Substitutions in a Minibinder Against a NUDIX Protein

The target is a NUDIX domain-containing protein from Verrucomicrobiota.

Target sequence: MADYQIGVFAVTSKDKPKIVLVTSRTGDRWIFPKGQPEKDRSKQKVAKDEAWEEAGLSGTIKSSPNEFKVSYGTTKNLIIYYMKVDKIHDSYPESKERKRTIVSIEEAEELLEKDLRKVLKAMAKKYL

Starting binder: NVLYIIIRFLRSLPLMLEAFLEFLEKAARSGSMSPEEILAYVRMHFYAFRREERRFLRELEEQQ

Modelled complex:
């Protein structure tokens, strides 16, 4: 498994911002949409692919990469991009494997574990 | 572990197919989507299948 994963801080609106979270495949925790890097594919393209596959999102990457220390099993680093969500699809590849939620920043703080809560706060401060 | 990689892949495929079929059934029932919109979603779902297959094969290769 890679030393890092690539994810999205996917925001639906800046006015009253809501973000999109999904459950891990085991269903036991809420996380940002994310996946492993691919050697022949840019990090931004991977971020968009994972947003589509895991969360049913089409959107635009609006930031440079942001790096955080996290605990996703053996993975210790998250490269995360701010994504402006353009569309939330009802049907998408992993919709039967994962739950999806669209929540305020405050609600997201309650759902996320400590390491991801720090990511949430930093990304919200920087981009919202 | 090779067996975990294979099992994870085989458990994901039926679920991804179910999601795709659900889309097709809804699109057929509603009749509100243009052929171009339907094809765009079809391509997006097939792209996800191909990407999942590539990830699976890469993970198997990394076990050697």
């Amino acid at each position: 498994m890679a030393d890092y994963q690539i994810g999205v801080f996917a925001v639906t609106s800046k006015d009253k911002p809501k973000i999109v979270l999904v459950t891990s495949r085991t269903g036991d925790r809420w996380i940002f949409p994310k996946g492993q890097p691919e050697k022949d594919r840019s990090k931004q393209k991977v971020a968009k692919d994972e947003a589509w596959e895991e969360a049913g999102l089409s959107g635009t990457i609006k930031s440079s990469p942001n790096e955080f220390k996290v605990s996703y099993g053996t993975t210790k680093n998250l490269i995360i991009y701010y994504m402006k969500v353009d569309k939330i699809h009802d049907s998408y590849p992993e919709s039967k494997e994962r739950k999806r939620t669209i929540v305020s920043i405050e609600e997201a703080e309650e759902l996320l574990e400590k390491d991801l809560r720090k990511v949430l706060k930093a990304m919200a401060k920087k981009y919202l | 572990n090779v067996l975990y990689i294979i099992i994870r892949f085989l458990r994901s495929l039926p679920l991804m197919l179910e999601a795709f079929l659900e889309f097709l059934e809804k699109a057929a029932r509603s009749g509100s989507m243009s052929p171009e919109e339907i094809l765009a979603y079809v391509r997006m779902h097939f792209y996800a299948f191909r990407r999942e297959e590539r990830r699976f094969l890469r993970e198997l290769e990394e076990q050697q």

All structures and binding changes here are computational predictions, not measurements.

1. What do A19M and E52S do to the starting binder? Ala19, in helix 1, rests on target Pro93; Glu52, in helix 2, forms a salt bridge with target Arg25. Prediction: the pair greatly diminishes binding. The mutant has no reliable pose; crowding at Pro93 or the missing bridge could be responsible.

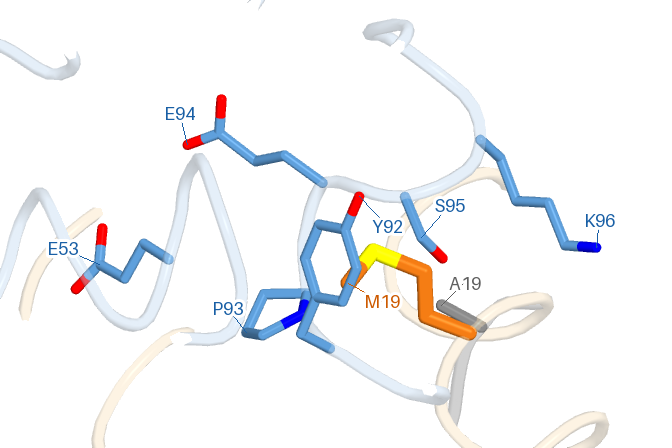
A19M overlaid on the earlier pose near target Pro93, with the old side chain gray, the new one orange and target residues blue. Dashes in these pictures mark polar contacts in a single prediction; the text counts only contacts that most of the models share.

2. How about M16R with A48V? Met16 lies against target Pro93, and Ala48 against Glu53 and Pro93. Prediction: a large loss. No convincing complex forms, perhaps because charge suits the proline ring poorly or branched valine needs more room.

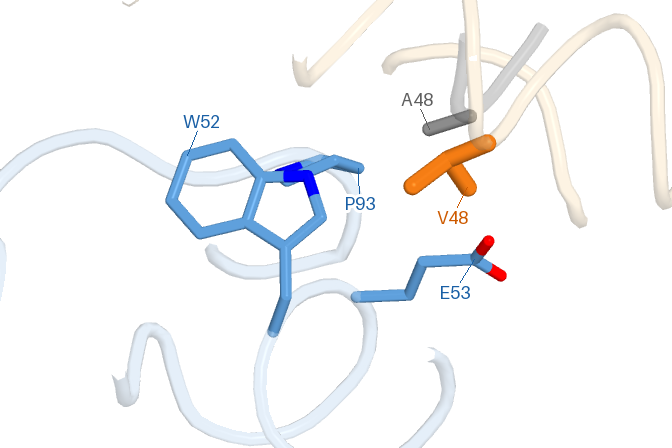
A48V overlaid on the earlier pose, with target Trp52, Glu53 and Pro93.

3. What happens with F23K, R51A and R58K? Phe23 grazes target Ser91, Arg51 forms salt bridges with target Glu38, Asp49, Glu50 and Glu53, and Arg58 has no stable partner. Prediction: binding is strongly impaired. The pose becomes uncertain, plausibly because alanine cannot engage that acidic cluster.

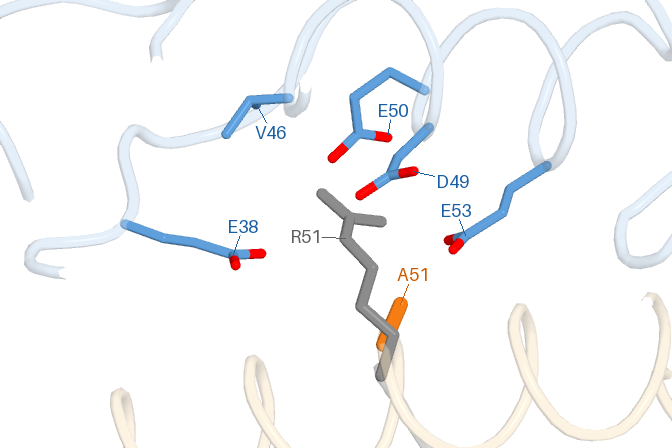
R51A overlaid on the earlier pose, with target Glu38, Asp49, Glu50 and Glu53.

4. What about A48L plus E52Y? Ala48 sits against target Glu53 and Pro93, while Glu52 pairs with target Arg25. Prediction: highly unfavorable. The binder cannot be placed reliably; both side chains grow, and either may be too bulky.

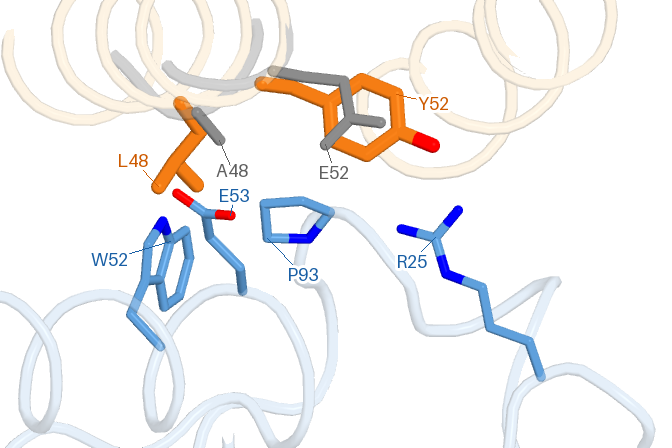
A48L and E52Y overlaid on the earlier pose, with target Arg25, Glu53 and Pro93.

5. How do E18K and A19D fare? Glu18 leans on target Lys96, and Ala19 on Pro93. Prediction: binding falls steeply. No dependable pose emerges. Lysine may repel Lys96, and aspartate is an unlikely partner for a nonpolar ring.

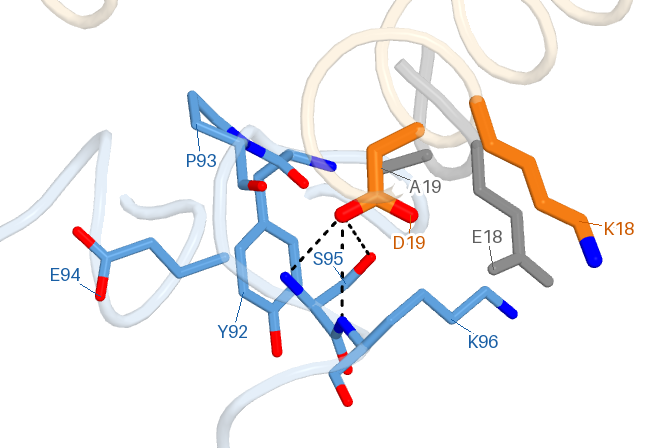
A19D and E18K near target Pro93 and Lys96.

6. What follows from L15M, A48E and E52D? Leu15 contacts target Lys96 and Glu97, Ala48 meets target Glu53 and Pro93, and Glu52 bridges to target Arg25. Prediction: a severe loss. The binding mode is unresolved; placing another acid beside Glu53 is one possible cause.

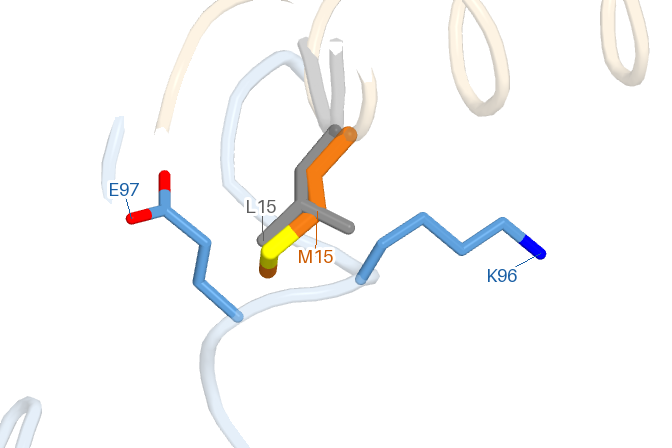
L15M overlaid on the earlier pose, with target Lys96 and Glu97.

7. What do E18A, F23I and R55K bring? Glu18 touches target Lys96, Phe23 brushes target Ser91, and Arg55 pairs with target Glu50 while lying near the like-charged Arg25. Prediction: together they boost binding, making this mutant the running best. Ala18 only skims Lys96, Ile23 settles against Ser91, and Lys55 keeps the Glu50 bridge without approaching Arg25. Reduced repulsion or closer packing may outweigh the loss of binder Glu52's bridge to Arg25.

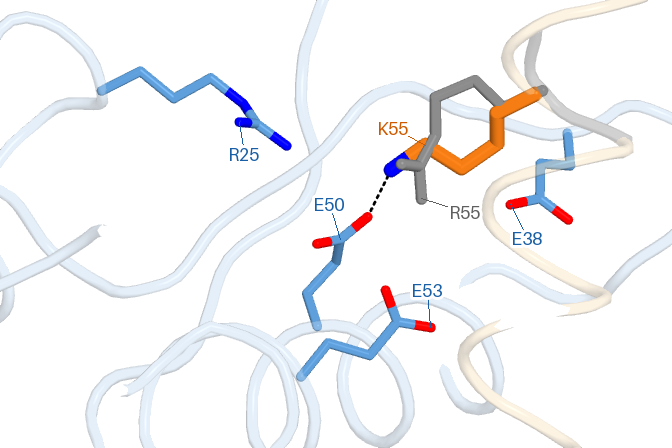
R55K with target Arg25 and Glu50.

8. What is the effect of Y41N and Y47F? In helix 2, Tyr41 contacts target Trp52 and hydrogen-bonds to His89; Tyr47 hydrogen-bonds to target Arg41 and Asp49. Prediction: much weaker binding than the running best. The pose is unreliable, possibly because asparagine lacks tyrosine's reach and phenylalanine its hydroxyl.

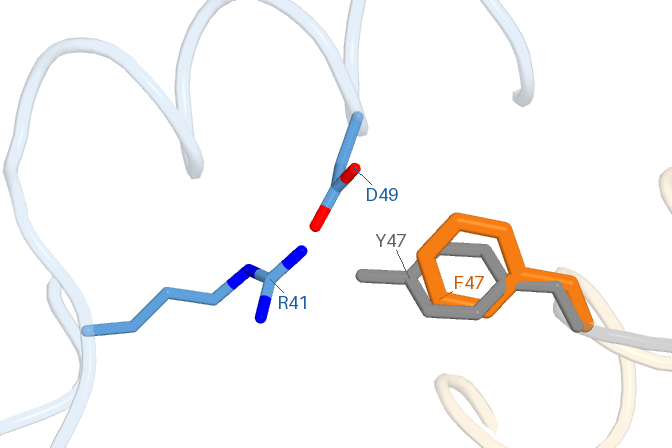
Y47F overlaid on the earlier pose, with target Arg41 and Asp49.

9. And Y47K with K55F? Tyr47 bonds to target Arg41 and Asp49, and Lys55 pairs with target Glu50. Prediction: the combination is strongly unfavorable. No clear pose remains. Phenylalanine cannot form a salt bridge, and lysine may be unwelcome beside Arg41.

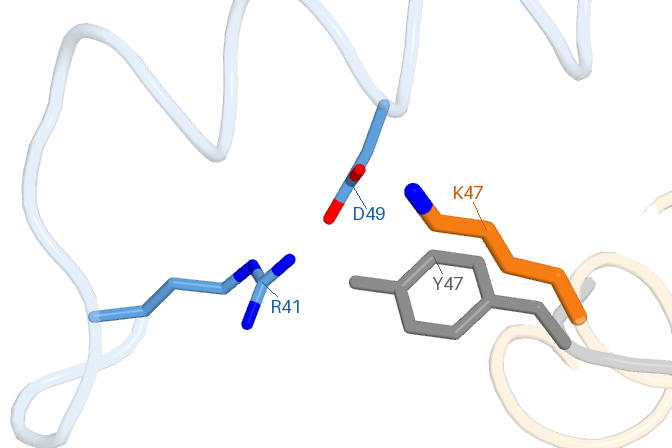
Y47K overlaid on the earlier pose, with target Arg41 and Asp49.

10. Where do Y41V, H45D and R51E lead? Tyr41 touches target Trp52 and His89, His45 lies against target Trp52, Tyr92 and Pro93, and Arg51 engages the acidic cluster. Prediction: to a large loss. The complex is poorly defined, likely reflecting lost ring contacts, charge repulsion or both.

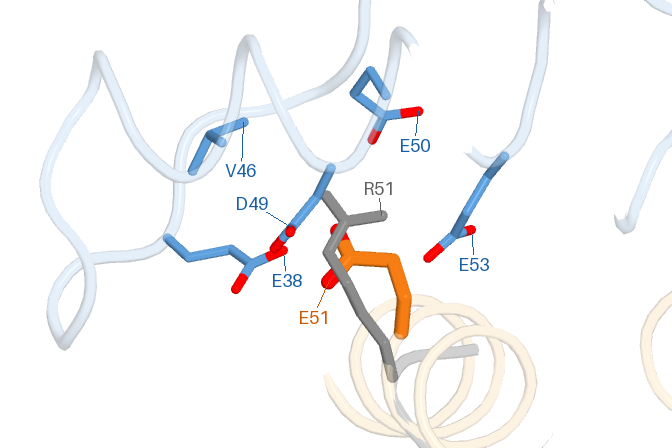
R51E overlaid on the earlier pose, with target Glu38, Asp49, Glu50 and Glu53.

11. What if E22Q accompanies R51E? Glu22, in helix 1, forms a salt bridge with target Lys96, and Arg51 pairs with the clustered acids. Prediction: binding is sharply diminished. There is no trustworthy pose, perhaps because both helices give up complementary charges at once.

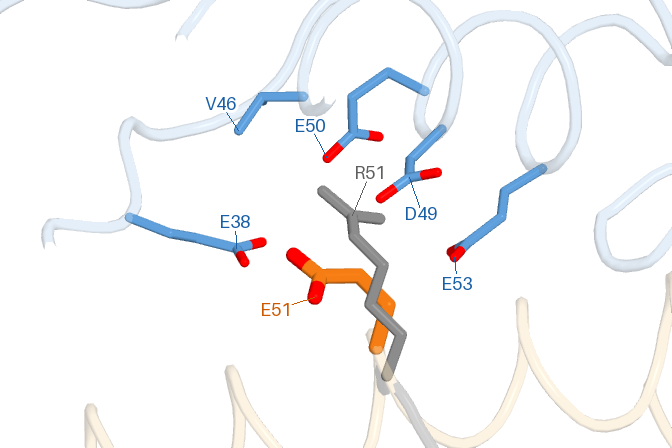
R51E overlaid on the earlier pose, facing target Glu38, Asp49, Glu50 and Glu53.

12. How do H45F and E52K compare? His45 contacts target Trp52, Tyr92 and Pro93, while Glu52 now sits near the like-charged target Glu53 and Glu94. Prediction: a gain, and this mutant becomes the running best. Phe45 keeps histidine's partners, and Lys52 forms a salt bridge with Glu94. A more hydrophobic ring probably suits this patch, and the charge reversal may relieve repulsion, though their contributions cannot be separated.

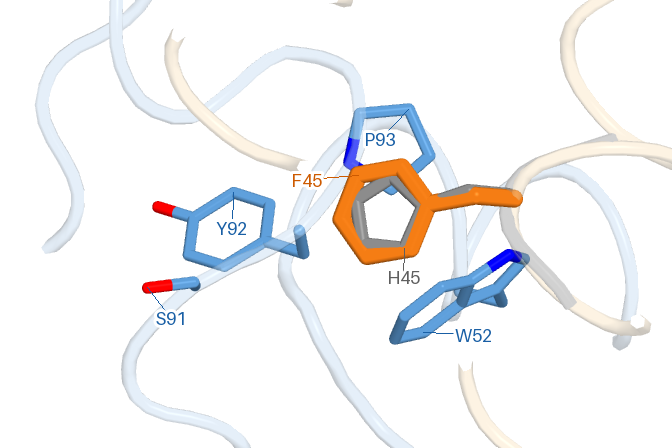
H45F with target Trp52, Tyr92 and Pro93.

13. What comes of Y41F and K55Y? Tyr41 touches target Trp52 and hydrogen-bonds to His89; Lys55 bridges to target Glu50. Prediction: they impair binding severely. Phe41 retains only Trp52, while Tyr55 hydrogen-bonds to target Glu38 and the Gln36 backbone. Binder Met44 also loses its backbone hydrogen bond to Trp52. The new contacts apparently cannot replace the old ones.

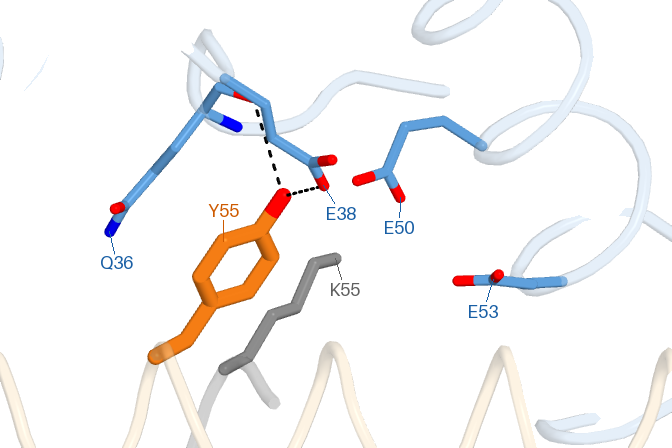
K55Y with target Gln36, Glu38 and Glu50.

14. What about F45K and R54H? Phe45 rests on target Trp52, Tyr92 and Pro93, and Arg54 lies near the like-charged target Arg41. Prediction: a major loss. The mutant finds no settled position, plausibly because lysine brings charge into a patch of rings.

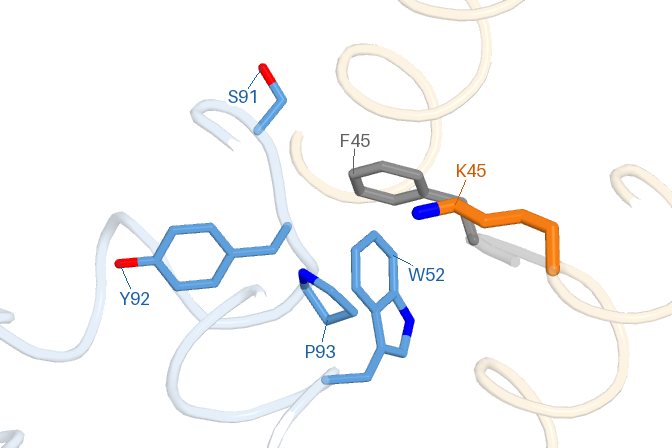
F45K with target Trp52, Tyr92 and Pro93.

15. How does M44L combine with R51E? Met44 contacts target Trp52 and makes a backbone hydrogen bond with it; Arg51 binds the acidic cluster, close to target Arg41. Prediction: binding is diminished. Leu44 preserves both Trp52 interactions. Glu51 gains a bridge to Arg41 but faces like charges at target Asp49 and Glu53, making the reversal the likelier cause.

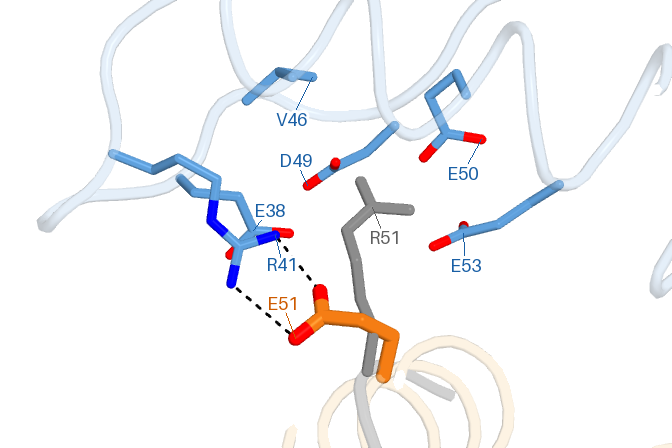
R51E with target Arg41, Asp49 and Glu53.

16. What do M44F and F45I change? Both original residues touch target Trp52, and Phe45 also reaches Tyr92 and Pro93. Prediction: the pair is very unfavorable. No credible pose results. The substitutions stay hydrophobic, so shape may be the problem.

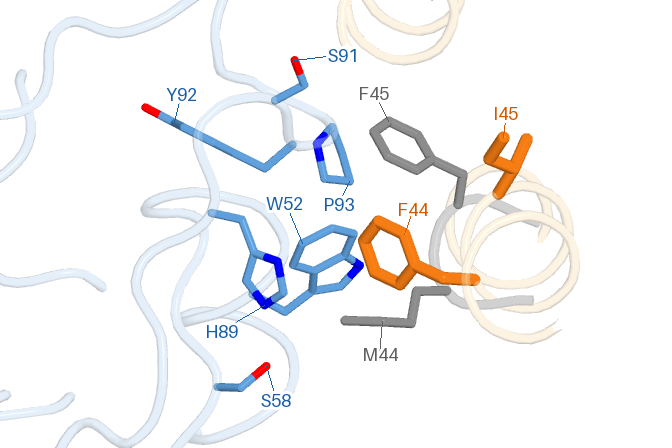
F45I and M44F overlaid on the earlier pose, with target Trp52, Tyr92 and Pro93.

17. What happens with M16L, A48M and R58K? Met16 and Ala48 meet target Pro93, Ala48 also touches target Glu53, and Arg58 now pairs with target Asp40. Prediction: a steep loss. Leu16 stays on Pro93, Met48 extends to target Glu94, and Lys58 loses its bridge. The binder shifts, and its Tyr41 leaves target Trp52 and His89, suggesting that extra bulk at 48 displaces helix 2.

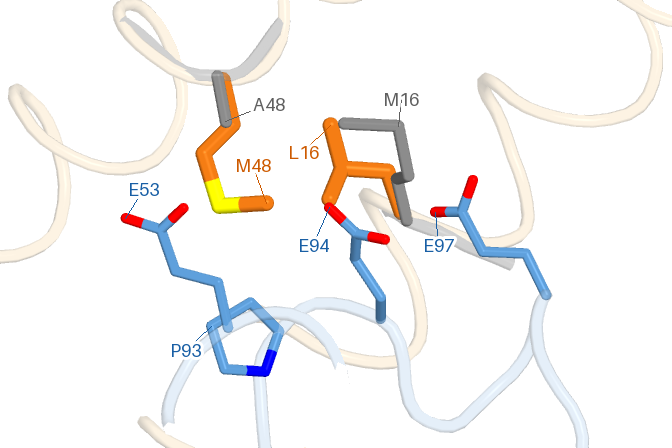
A48M and M16L near target Glu53, Pro93 and Glu94, with the old binder overlaid on the new pose.

18. How do M16A and I23F fare? In helix 1, Met16 lies against target Pro93 and Ile23 against target Ser91. Prediction: they improve binding, and both are kept. Ala16 scarcely reaches Pro93, while Phe23 rests on Ser91. Binder Ser12 gains a hydrogen bond to target Glu97, and binder Ala19 contacts Pro93, although binder Tyr41 slips off target Trp52. The smaller residue at 16 may let helix 1 sit closer.

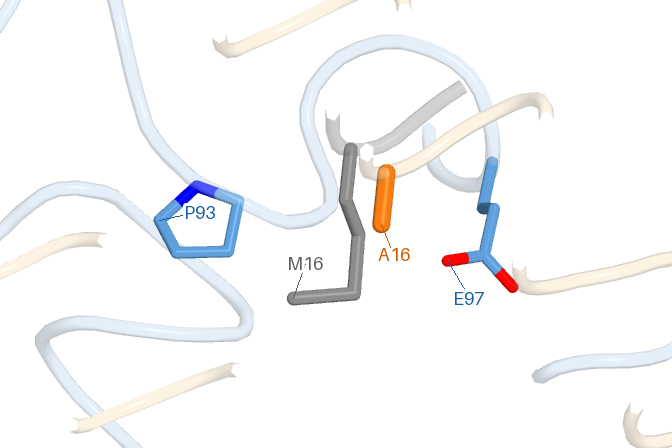
M16A with target Pro93 and Glu97.

This last mutant is the overall best, predicted to bind far better than the start. It carries M16A, E18A, H45F, E52K and R55K, with Phe23 restored.

Final binder: NVLYIIIRFLRSLPLALAAFLEFLEKAARSGSMSPEEILAYVRMFFYAFRRKERKFLRELEEQQ

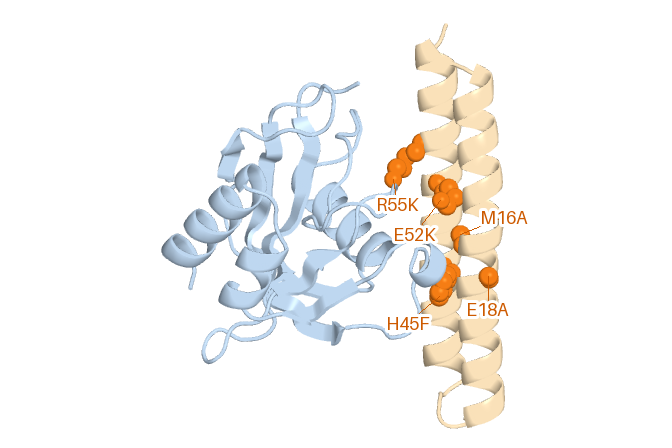
The final complex, with the target pale blue, the binder pale orange and side chains that differ from the start as orange spheres.

What does this target want? Every mutant combines substitutions, so individual preferences are inferences. On binder helix 2, the predictions favor Arg51 in the target's acidic cluster, Lys55 beside Glu50, and phenylalanine at 45 against Trp52, Tyr92 and Pro93, with Met44 alongside. They favor tyrosines at 41 and 47, hydrogen-bonding to target Lys87 and His89 and to target Arg41 and Asp49, respectively. Lysine appears to suit 52, though its bridge to target Glu94 is absent from the final interface.

On helix 1, they favor alanines at 16 and 19 near target Pro93, a hydrophobic residue at 23, and Leu15 and Glu22 against target Lys96. They disfavor enlarging binder Ala19 or Ala48, putting charge at 45, replacing either interface tyrosine, and removing the positive charge at 51 or 55.